# Mutating a two-helix minibinder against acidic nucleoplasmic DNA-binding protein 1

The target is a segment of acidic nucleoplasmic DNA-binding protein 1, an animal protein involved in DNA replication.

Target sequence: MPCERKPMRYGHSEGHTEVCFDDSGKFFVTCGNDGDVRIWEGLDDDDPKFITVGEKVYSLALKNGKLVTASSNNTVQMHTFPDGDPDGILTRFTTNATHVTFNSSGSRVAAGSRYEIQEKCSDLASQQS

The site centers on the target's strand from Thr17 to Phe21, with Phe28, Thr30, Leu62 and Lys63 on other strands. Loops contribute Met8 to His12, Gly15 and His16, Asp22 to Lys26, and Glu41 to Asp44. The binder had 63 residues in two helices.

Starting binder sequence: HLSREEIEEMISEELRDAVNGIQSQRQQDLKNAKSPREREALKRRASELAREQFILYNYLMSQ

Computed backbone of the complex, before any changes:
């Protein structure tokens, strides 16, 4: 008998941690303790985009075409949304990154770990001089 | 006398219906929101409700 993962269309094998809807209402994003992030184009999407963070994803946020994640690998990573392409690492903590959110305009990201809070510009190119 | 496949489709349909309802209610509530604080609270509430539906889905599919 095949013992590969069962075809759970919406499941995260180690449990869900967050679900977010984008502002347009066309997409939603799920993440979980299995280290995957999935970008769904509605409920009939049979080929959601997958982002492999590799370790537990505790938190995610969506704004202005960007997706940010906080993970037990200590990073806050950014991807384009809804394409799901890597868009850089906003920061790396010395311990698990556990919380992430955008400010109201989406220009800055607040991120947290057990011991530290940081705030970063959400456009890494704009941080260049 | 439903097959496993039929039960799984029913569970999936319930998730789709619940998430559709949450999304529709979110969009309607946001139209009526009067402040940025209220809008953010409504968005958080919708995400919490949806998360609960996905957790239930995972549980039912694992039975």
């Amino acid at each position: 008998m095949p013992c590969e993962r069962k075809p759970m269309r919406y499941g995260h094998s180690e449990g869900h941690t967050e679900v977010c809807f984008d502002d347009s209402g066309k997409f939603f994003v799920t993440c979980g303790n299995d280290g995957d992030v999935r970008i769904w184009e509605g409920l009939d999407d049979d080929d959601p985009k997958f982002i492999t963070v590799g370790e537990k994803v505790y938190s995610l946020a969506l704004k202005n075409g960007k997706l940010v994640t906080a993970s037990s690998n200590n990073t806050v990573q950014m991807h384009t949304f809804p394409d799901g392409d890597p868009d850089g690492i906003l920061t790396r903590f010395t311990t698990n990154a556990t919380h992430v959110t955008f400010n109201s305009s989406g220009s800055r990201v607040a991120a947290g770990s057990r011991y530290e809070i940081q705030e970063k510009c959400s456009d890494l190119a704009s941080q260049q001089s | 006398h439903l097959s496993r496949e039929e039960i799984e489709e029913m569970i999936s349909e319930e998730l789709r219906d619940a998430v559709n309802g949450i999304q529709s209610q979110r969009q309607q509530d946001l139209k009526n929101a009067k402040s940025p604080r209220e809008r953010e609270a409504l968005k958080r509430r919708a995400s919490e409700l949806a998360r609960e539906q996905f957790i239930l889905y995972n549980y039912l599919m694992s039975q």

All structures and binding effects described here were computed, not measured in a laboratory. Each trial mutated the current lead, the best design up to that point, and was compared with it.

## Trial 1: Arg26 to Trp, Lys43 to Ala, Ser47 to His

The binder's Arg26, in helix 1, lay against target Phe21 and formed a salt bridge with target Asp23. In helix 2, Lys43 paired with the same aspartate, and Ser47 hydrogen-bonded to the backbone of target Val19.

Consider these three mutations, which greatly worsened predicted binding. No reliable bound arrangement emerged. Losing both salt bridges or crowding the strand with histidine may have been responsible.

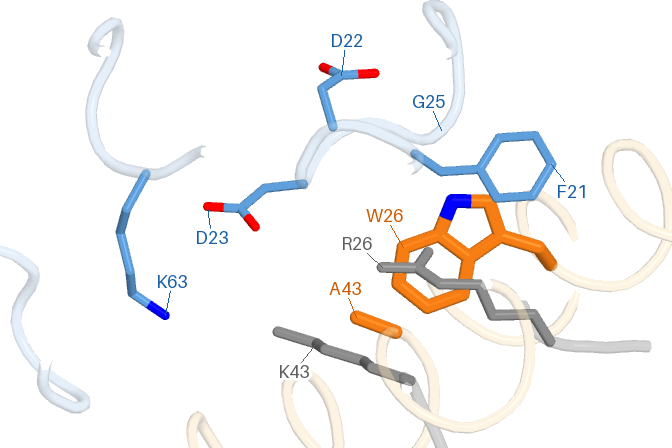
Arg26 to Trp and Lys43 to Ala near target Phe21, Asp23 and Lys63, with old side chains gray, new ones orange and target residues blue. Here and below, any dashes link polar atoms that lie close in one sampled model; the text goes by what most predictions agree on, which may be fewer bonds.

## Trial 2: Asn20 to Trp, Arg51 to Ser, Phe54 to Ile

The binder's Asn20, in helix 1, had no consistent partner. In helix 2, Arg51 bonded to the backbone of target Thr17, and Phe54 rested on target Tyr10, His16, Val19, Phe28 and Thr30.

As a result of these mutations, predicted affinity fell. The binder shifted, with Trp20 meeting target Phe28, Gly42 and Leu43, and Ile54 lying along target His16 to Val19. Ser51 lost contact. The new tryptophan packing apparently could not offset the changes in helix 2.

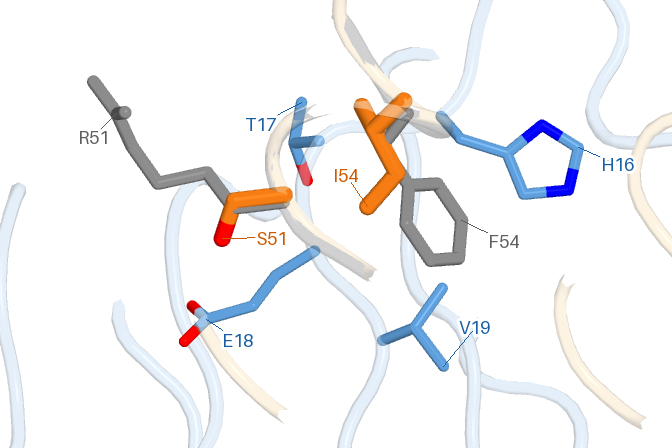
Phe54 to Ile and Arg51 to Ser beside target His16 to Val19, with the old binder laid onto the new pose.

## Trial 3: Arg51 to His, Phe54 to Asp, Tyr57 to Glu

This trial again replaced the binder's Arg51 and Phe54, which held the target's central strand, along with Tyr57, which leaned on target Tyr10.

In terms of predicted binding, the variant was far inferior to the current lead. It could not be placed with confidence. Carboxylates are costly to strip of water, so they probably suited this largely nonpolar surface poorly.

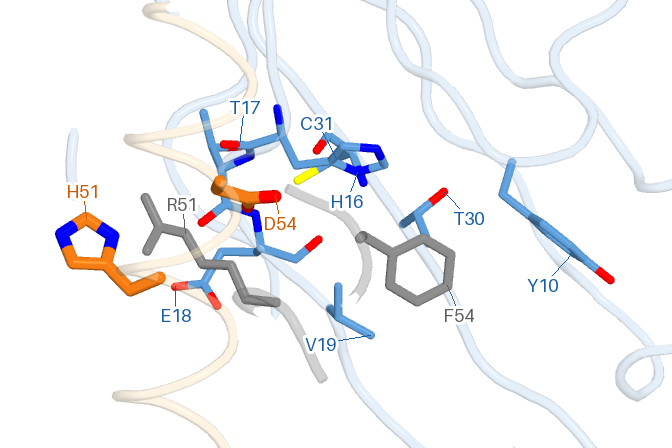
Phe54 to Asp and Arg51 to His near target Tyr10, Thr17 and Val19, with the variant laid onto the earlier pose.

## Trial 4: Gln23 to Lys

The binder's Gln23, in helix 1, touched target Phe21 and Gly25 and hydrogen-bonded to the glycine's backbone.

Compared with the current lead, this mutation produced tighter predicted binding and was carried forward. Lys23 kept the Phe21 contact but bonded to the backbone of target Glu41, while binder Asn20 gained a bond to target Asp44. Lysine's longer reach may have helped settle helix 1 against this acidic loop.

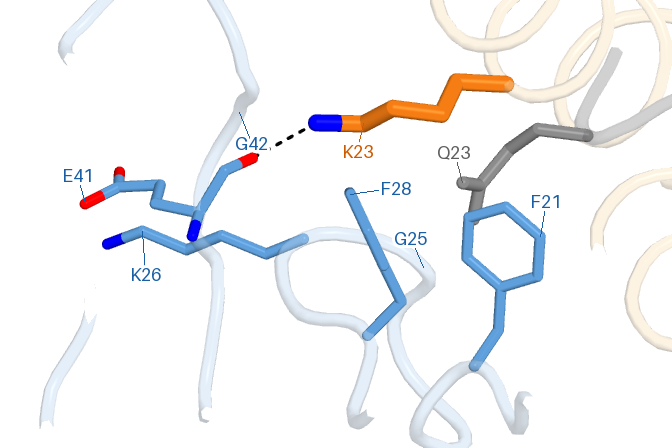
Gln23 to Lys among target Phe21, Gly25, Lys26 and Glu41.

## Trial 5: Val19 to Leu, Lys43 to Phe, Tyr57 to Glu

The binder's Val19, in helix 1, sat against target Phe28 and Leu43, and Lys43 paired with target Asp23. Tyr57 covered target Met8, Tyr10 and Gly11 and bonded to the Tyr10 backbone.

Owing to these mutations, the modelled complex weakened sharply, and no dependable pose was found. Tyr57 to Glu was shared with trial 3, making it a suspect, though neither trial isolated it.

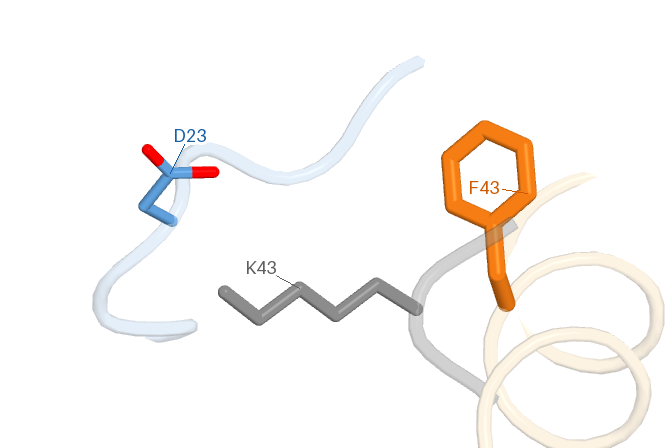
Lys43 to Phe beside target Asp23, with the variant laid onto the earlier pose.

## Trial 6: Arg26 to Tyr, Gln28 to Glu, Ser62 to Asn

The binder's Arg26 now bonded to the backbone of target Asp22 and Asp23 and touched target Gly25. Gln28 in helix 1 and Ser62 in helix 2 made no lasting contact.

This combination improved predicted binding and became the current lead. Tyr26 preserved the backbone bonds and the glycine contact while also resting on target Phe21. Glu28 remained free, and Asn62 only grazed target Met8. Tyrosine, offering both a ring and a hydroxyl, was the likeliest contributor, but it was not tested alone.

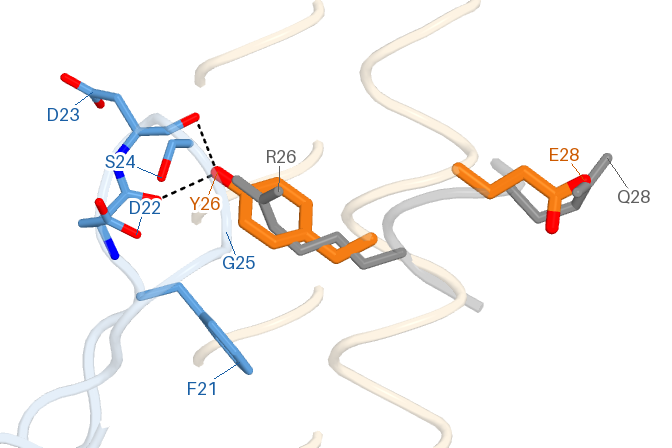
Arg26 to Tyr and Gln28 to Glu near target Phe21 to Gly25.

## Trial 7: Glu9 to Asp, Ser47 to Ile, Met61 to Phe

The binder's Glu9, in helix 1, formed a salt bridge with target Arg9. In helix 2, Ser47 now bonded to the backbone of target Phe21, and Met61 touched target Met8.

With these mutations, predicted affinity declined. The shorter Asp9 lost its bridge, Ile47 traded the hydrogen bond for contact with target Cys20, and Phe61 stayed on Met8. Binder Arg51 also lost its bond to target Thr17, suggesting a poorer fit along the strand.

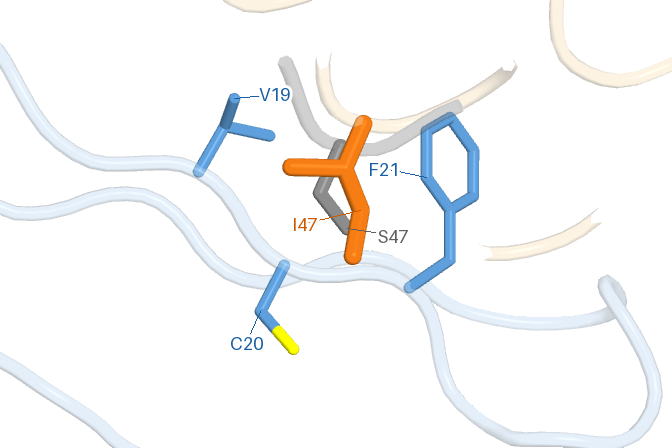
Ser47 to Ile beside target Val19, Cys20 and Phe21.

## Trial 8: Ala18 to Thr, Lys23 to Phe, Ala50 to Val

The binder's Ala18, in helix 1, had no partner. Lys23 and, from helix 2, Ala50 both touched target Phe21, and the lysine also bonded to the backbone of target Lys26 and Glu41.

For binding the target, the variant was expected to be much poorer than the current lead. Thr18 stayed free, but Phe23 spread across target Phe21, Gly25 to Phe28 and Leu43, and Val50 reached target Val19 and Phe28. The extra packing came without lysine's hydrogen bonds, and the bulk may have wedged the partners apart.

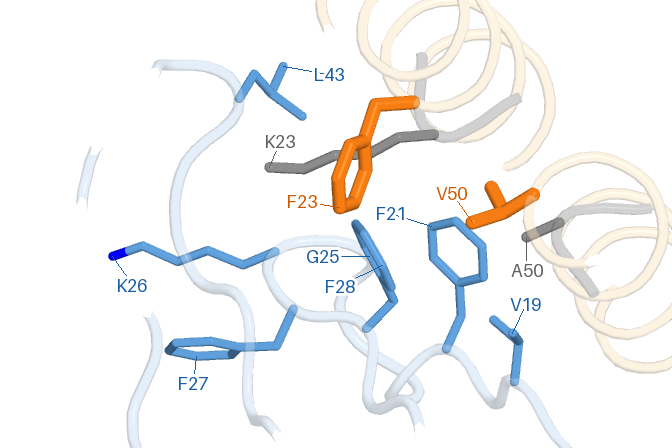
Lys23 to Phe and Ala50 to Val around target Val19, Phe21 and Phe28.

## Trial 9: Leu15 to Tyr

The binder's Leu15, in helix 1, nestled against target Tyr10 and Leu43.

Relative to the current lead, tyrosine gave looser predicted binding. It kept both partners, but binder Phe54 lost touch with target Phe28 and Leu43. The larger ring probably disturbed its neighbor's seating.

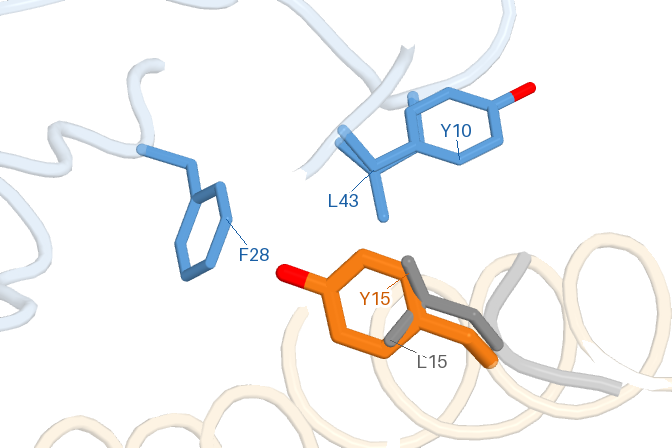
Leu15 to Tyr near target Tyr10, Phe28 and Leu43.

## Trial 10: Ser47 to Met

The binder's Ser47, hydrogen-bonded to the backbone of target Phe21, was now replaced alone.

Owing to this mutation, the modelled complex weakened greatly. Met47 lay on target Val19 and Cys20 without that bond, and binder Lys43 and Arg51 lost their backbone bonds to target Leu62 and Thr17. Together with the histidine and isoleucine variants, this suggested that helix 2 needed a small polar residue to approach the strand closely.

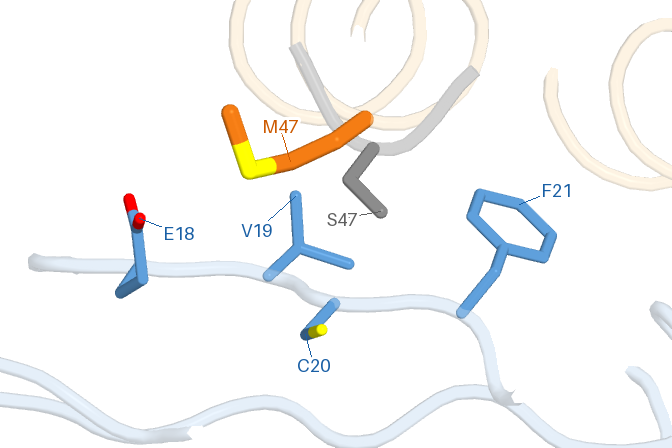
Ser47 to Met along target Glu18 to Phe21.

## Trial 11: Leu49 to Glu

The binder's Leu49, in helix 2, made no regular contact with the target.

Consider its replacement by glutamate, which left predicted binding essentially unchanged and was not kept. Glu49 likewise found no partner, so its charge presumably mattered little to the interface.

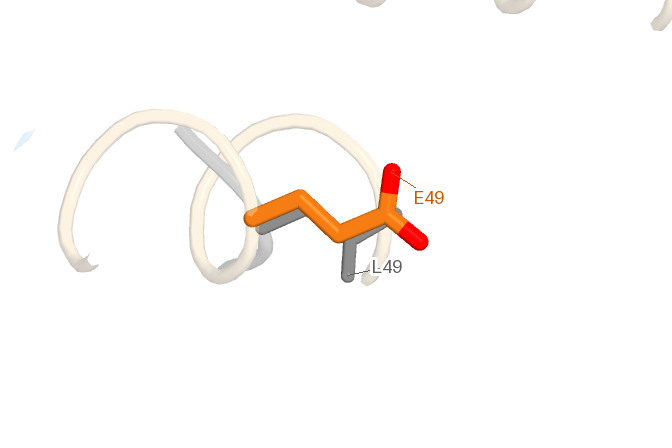
Leu49 to Glu, with no target residue close enough to be drawn.

## Trial 12: Lys23 to Asn, Tyr26 to Ile, Glu40 to Asp

The binder's Lys23 and Tyr26 both rested on target Phe21 and bonded to loop backbone. Glu40, in helix 2, paired with target Lys63 while lying near the like-charged target Asp23.

As a result of these mutations, much predicted affinity was lost. The binder had no well-defined placement. All three replacements were shorter and may have failed to reach their partners, and isoleucine had no hydrogen-bonding group.

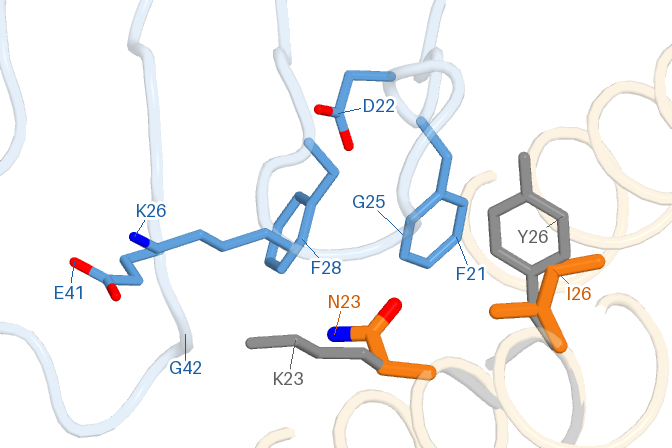
Lys23 to Asn and Tyr26 to Ile near target Phe21, Asp22 and Glu41, with the variant laid onto the earlier pose.

## Trial 13: Lys23 to Gln

This trial restored the original glutamine in place of the binder's Lys23, which bonded to the backbone of target Lys26 and Glu41.

In terms of predicted binding, the variant was on par with the current lead, and lysine was retained. Gln23 touched target Phe21 and Phe28 and bonded to the backbone of target Gly25 and Lys26. Lysine's advantage in trial 4 thus seemed to depend on its surroundings, which now included binder Tyr26.

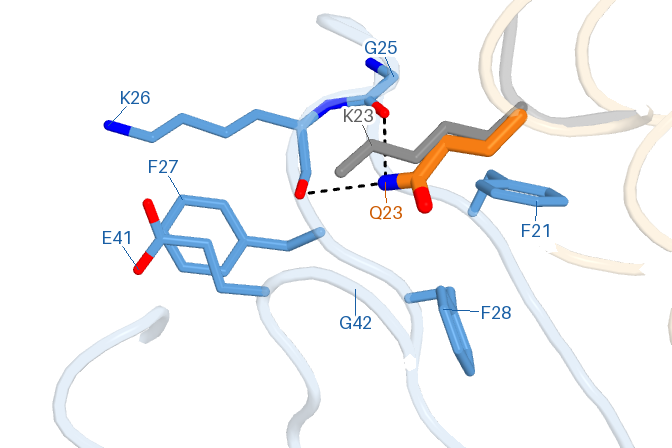
Lys23 to Gln among target Phe21, Gly25, Lys26, Phe28 and Glu41.

## Trial 14: Ser12 to Asp, Ala18 to Thr, Asn20 to Arg

In helix 1 of the binder, Ser12 touched target Tyr10, Ala18 was free, and Asn20 only brushed target Leu43 and Asp44.

Compared with the current lead, these mutations produced tighter predicted binding, and all were carried forward. Asp12 kept the Tyr10 contact and formed a salt bridge with target Arg9, while Arg20 paired with target Asp44. Thr18 made no contact. Matching charges on the flanking loops plausibly explained the gain, although no mutation was isolated.

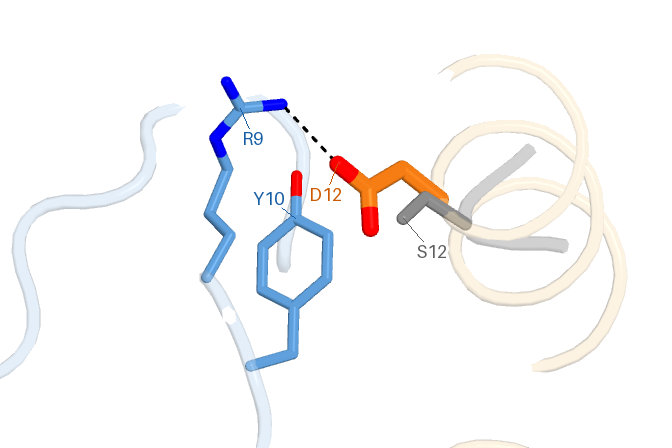
Ser12 to Asp beside target Arg9 and Tyr10.

## Trial 15: Lys23 to Arg, Lys43 to His, Ser47 to Thr

The binder's Lys23 bonded to the backbone of target Lys26 and Glu41. Lys43 engaged target Asp22, Asp23 and the Leu62 backbone, and Ser47 touched target Cys20 and bonded to the Phe21 backbone.

Owing to these mutations, the modelled complex became much weaker. Arg23 bonded to target Gly25 in place of Glu41, His43 turned to Phe21, and Thr47 only skimmed the strand. Even threonine's added methyl group may have been too much at position 47, though the other mutations could share the blame.

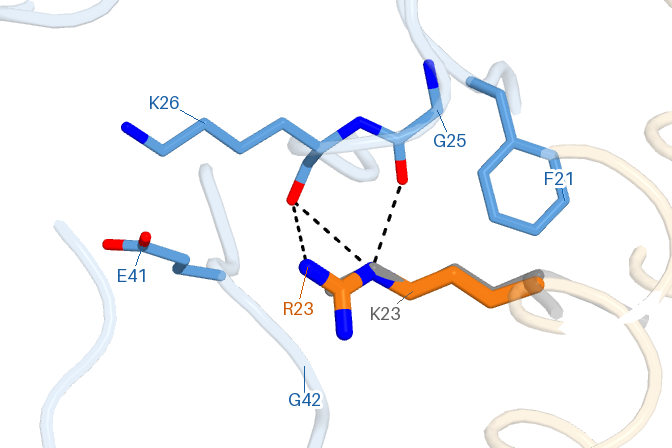
Lys23 to Arg near target Phe21, Gly25, Lys26 and Glu41.

## Trial 16: Arg20 to Tyr, Arg51 to Ser, Phe54 to Tyr

The binder's Arg20 paired with target Asp44. Arg51 lay along target Glu18 and Val19 and bonded to the Thr17 backbone, while Phe54 sat among target His16, Val19, Phe28, Thr30 and Leu43.

This set greatly worsened predicted binding. Tyr20 touched target Leu43 but lost the salt bridge, and Ser51 scarcely reached the strand. Tyr54 met target Thr17, Val19 and Thr30 but left Phe28 and Leu43, perhaps because its hydroxyl fitted that nonpolar patch poorly.

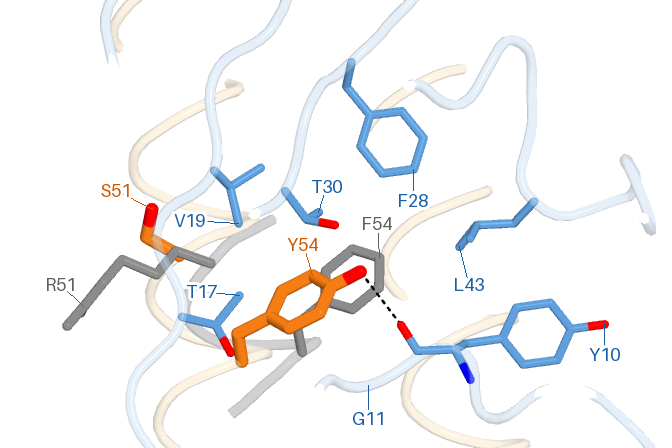
Phe54 to Tyr and Arg51 to Ser near target Thr17, Val19, Phe28 and Thr30.

## Trial 17: Lys43 to Thr

The binder's Lys43 formed a salt bridge with target Asp23 and bonded to the backbone of target Leu62, but it also lay near the positive target Lys63.

With threonine, predicted affinity was neither gained nor lost, and lysine stayed. Thr43 simply rested on target Phe21. This packing and relief from repulsion may have balanced the lost bonds. The salt bridge therefore seemed dispensable, and its loss alone was unlikely to explain trials 1, 5 and 15.

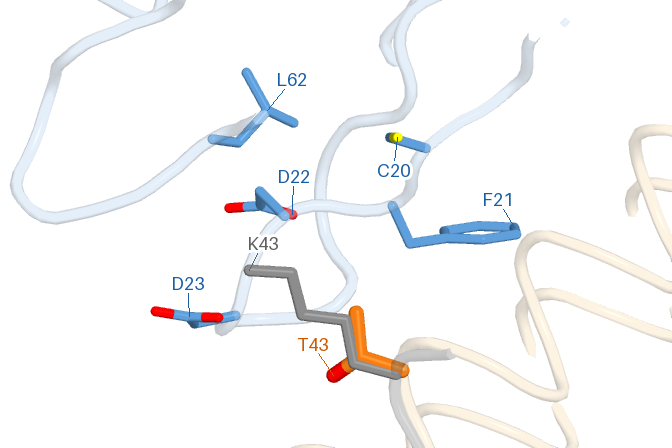
Lys43 to Thr near target Phe21, Asp23 and Leu62.

## Trial 18: Glu40 to Arg, Arg51 to Gln, Tyr57 to Met

The binder's Glu40 paired with target Lys63, and Arg51 held target Thr17 to Val19. Tyr57 covered target Met8, Tyr10 and Gly11 and bonded to the backbone of target Arg9 and Tyr10.

In terms of predicted binding, the variant was far inferior to the current lead. Gln51 reproduced arginine's contacts, but Arg40 merely grazed target Ser104, and Met57 barely reached Gly11. Binder Asp12 and Leu15 also slipped off Tyr10. Losing the tyrosine or reversing the charge beside Lys63 was the likelier cause.

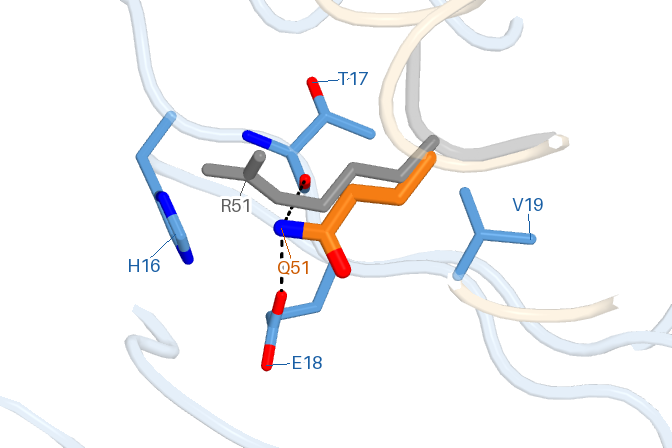
Arg51 to Gln along target His16 to Val19.

## The final design

The best design came from trial 14. It carried Ser12 to Asp, Ala18 to Thr, Asn20 to Arg, Gln23 to Lys, Arg26 to Tyr, Gln28 to Glu and Ser62 to Asn. It was predicted to bind far better than the starting binder, with a confidently modelled interface.

Final binder sequence: HLSREEIEEMIDEELRDTVRGIKSQYQEDLKNAKSPREREALKRRASELAREQFILYNYLMNQ

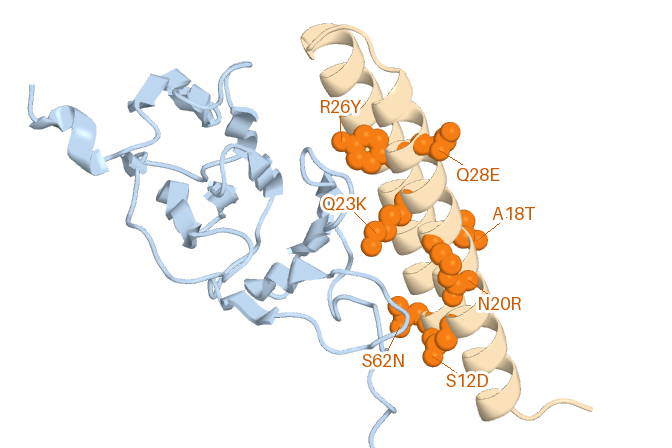
The final complex, with the target pale blue, the binder pale orange and side chains that differ from the start as orange spheres.

## What the target wants from a binder

The predictions favor a closely fitted nonpolar center, with binder Leu15, Val19 and Phe54 covering target Tyr10, Val19, Phe28 and Leu43, and binder Ile22, Tyr26 and Ala46 surrounding target Phe21. They also favor hydrogen bonds to the target's backbone: from a small serine at binder position 47, tyrosines at 26 and 57, lysine or glutamine at 23, and a long polar residue at 51. At the edges, the preferred design matched charges, setting binder Asp12, Arg20 and Glu40 against target Arg9, Asp44 and Lys63. Binder positions 43 and 49 tolerated threonine and glutamate, respectively.

The clearest things to avoid, by these predictions, are added bulk at binder position 47 and a tyrosine at 15. Replacing binder Phe54 or Tyr57, or putting phenylalanine at 23, was also unfavorable, though tested only alongside other mutations. Extra packing did not appear to repay the loss of backbone hydrogen bonds along the target's central strand.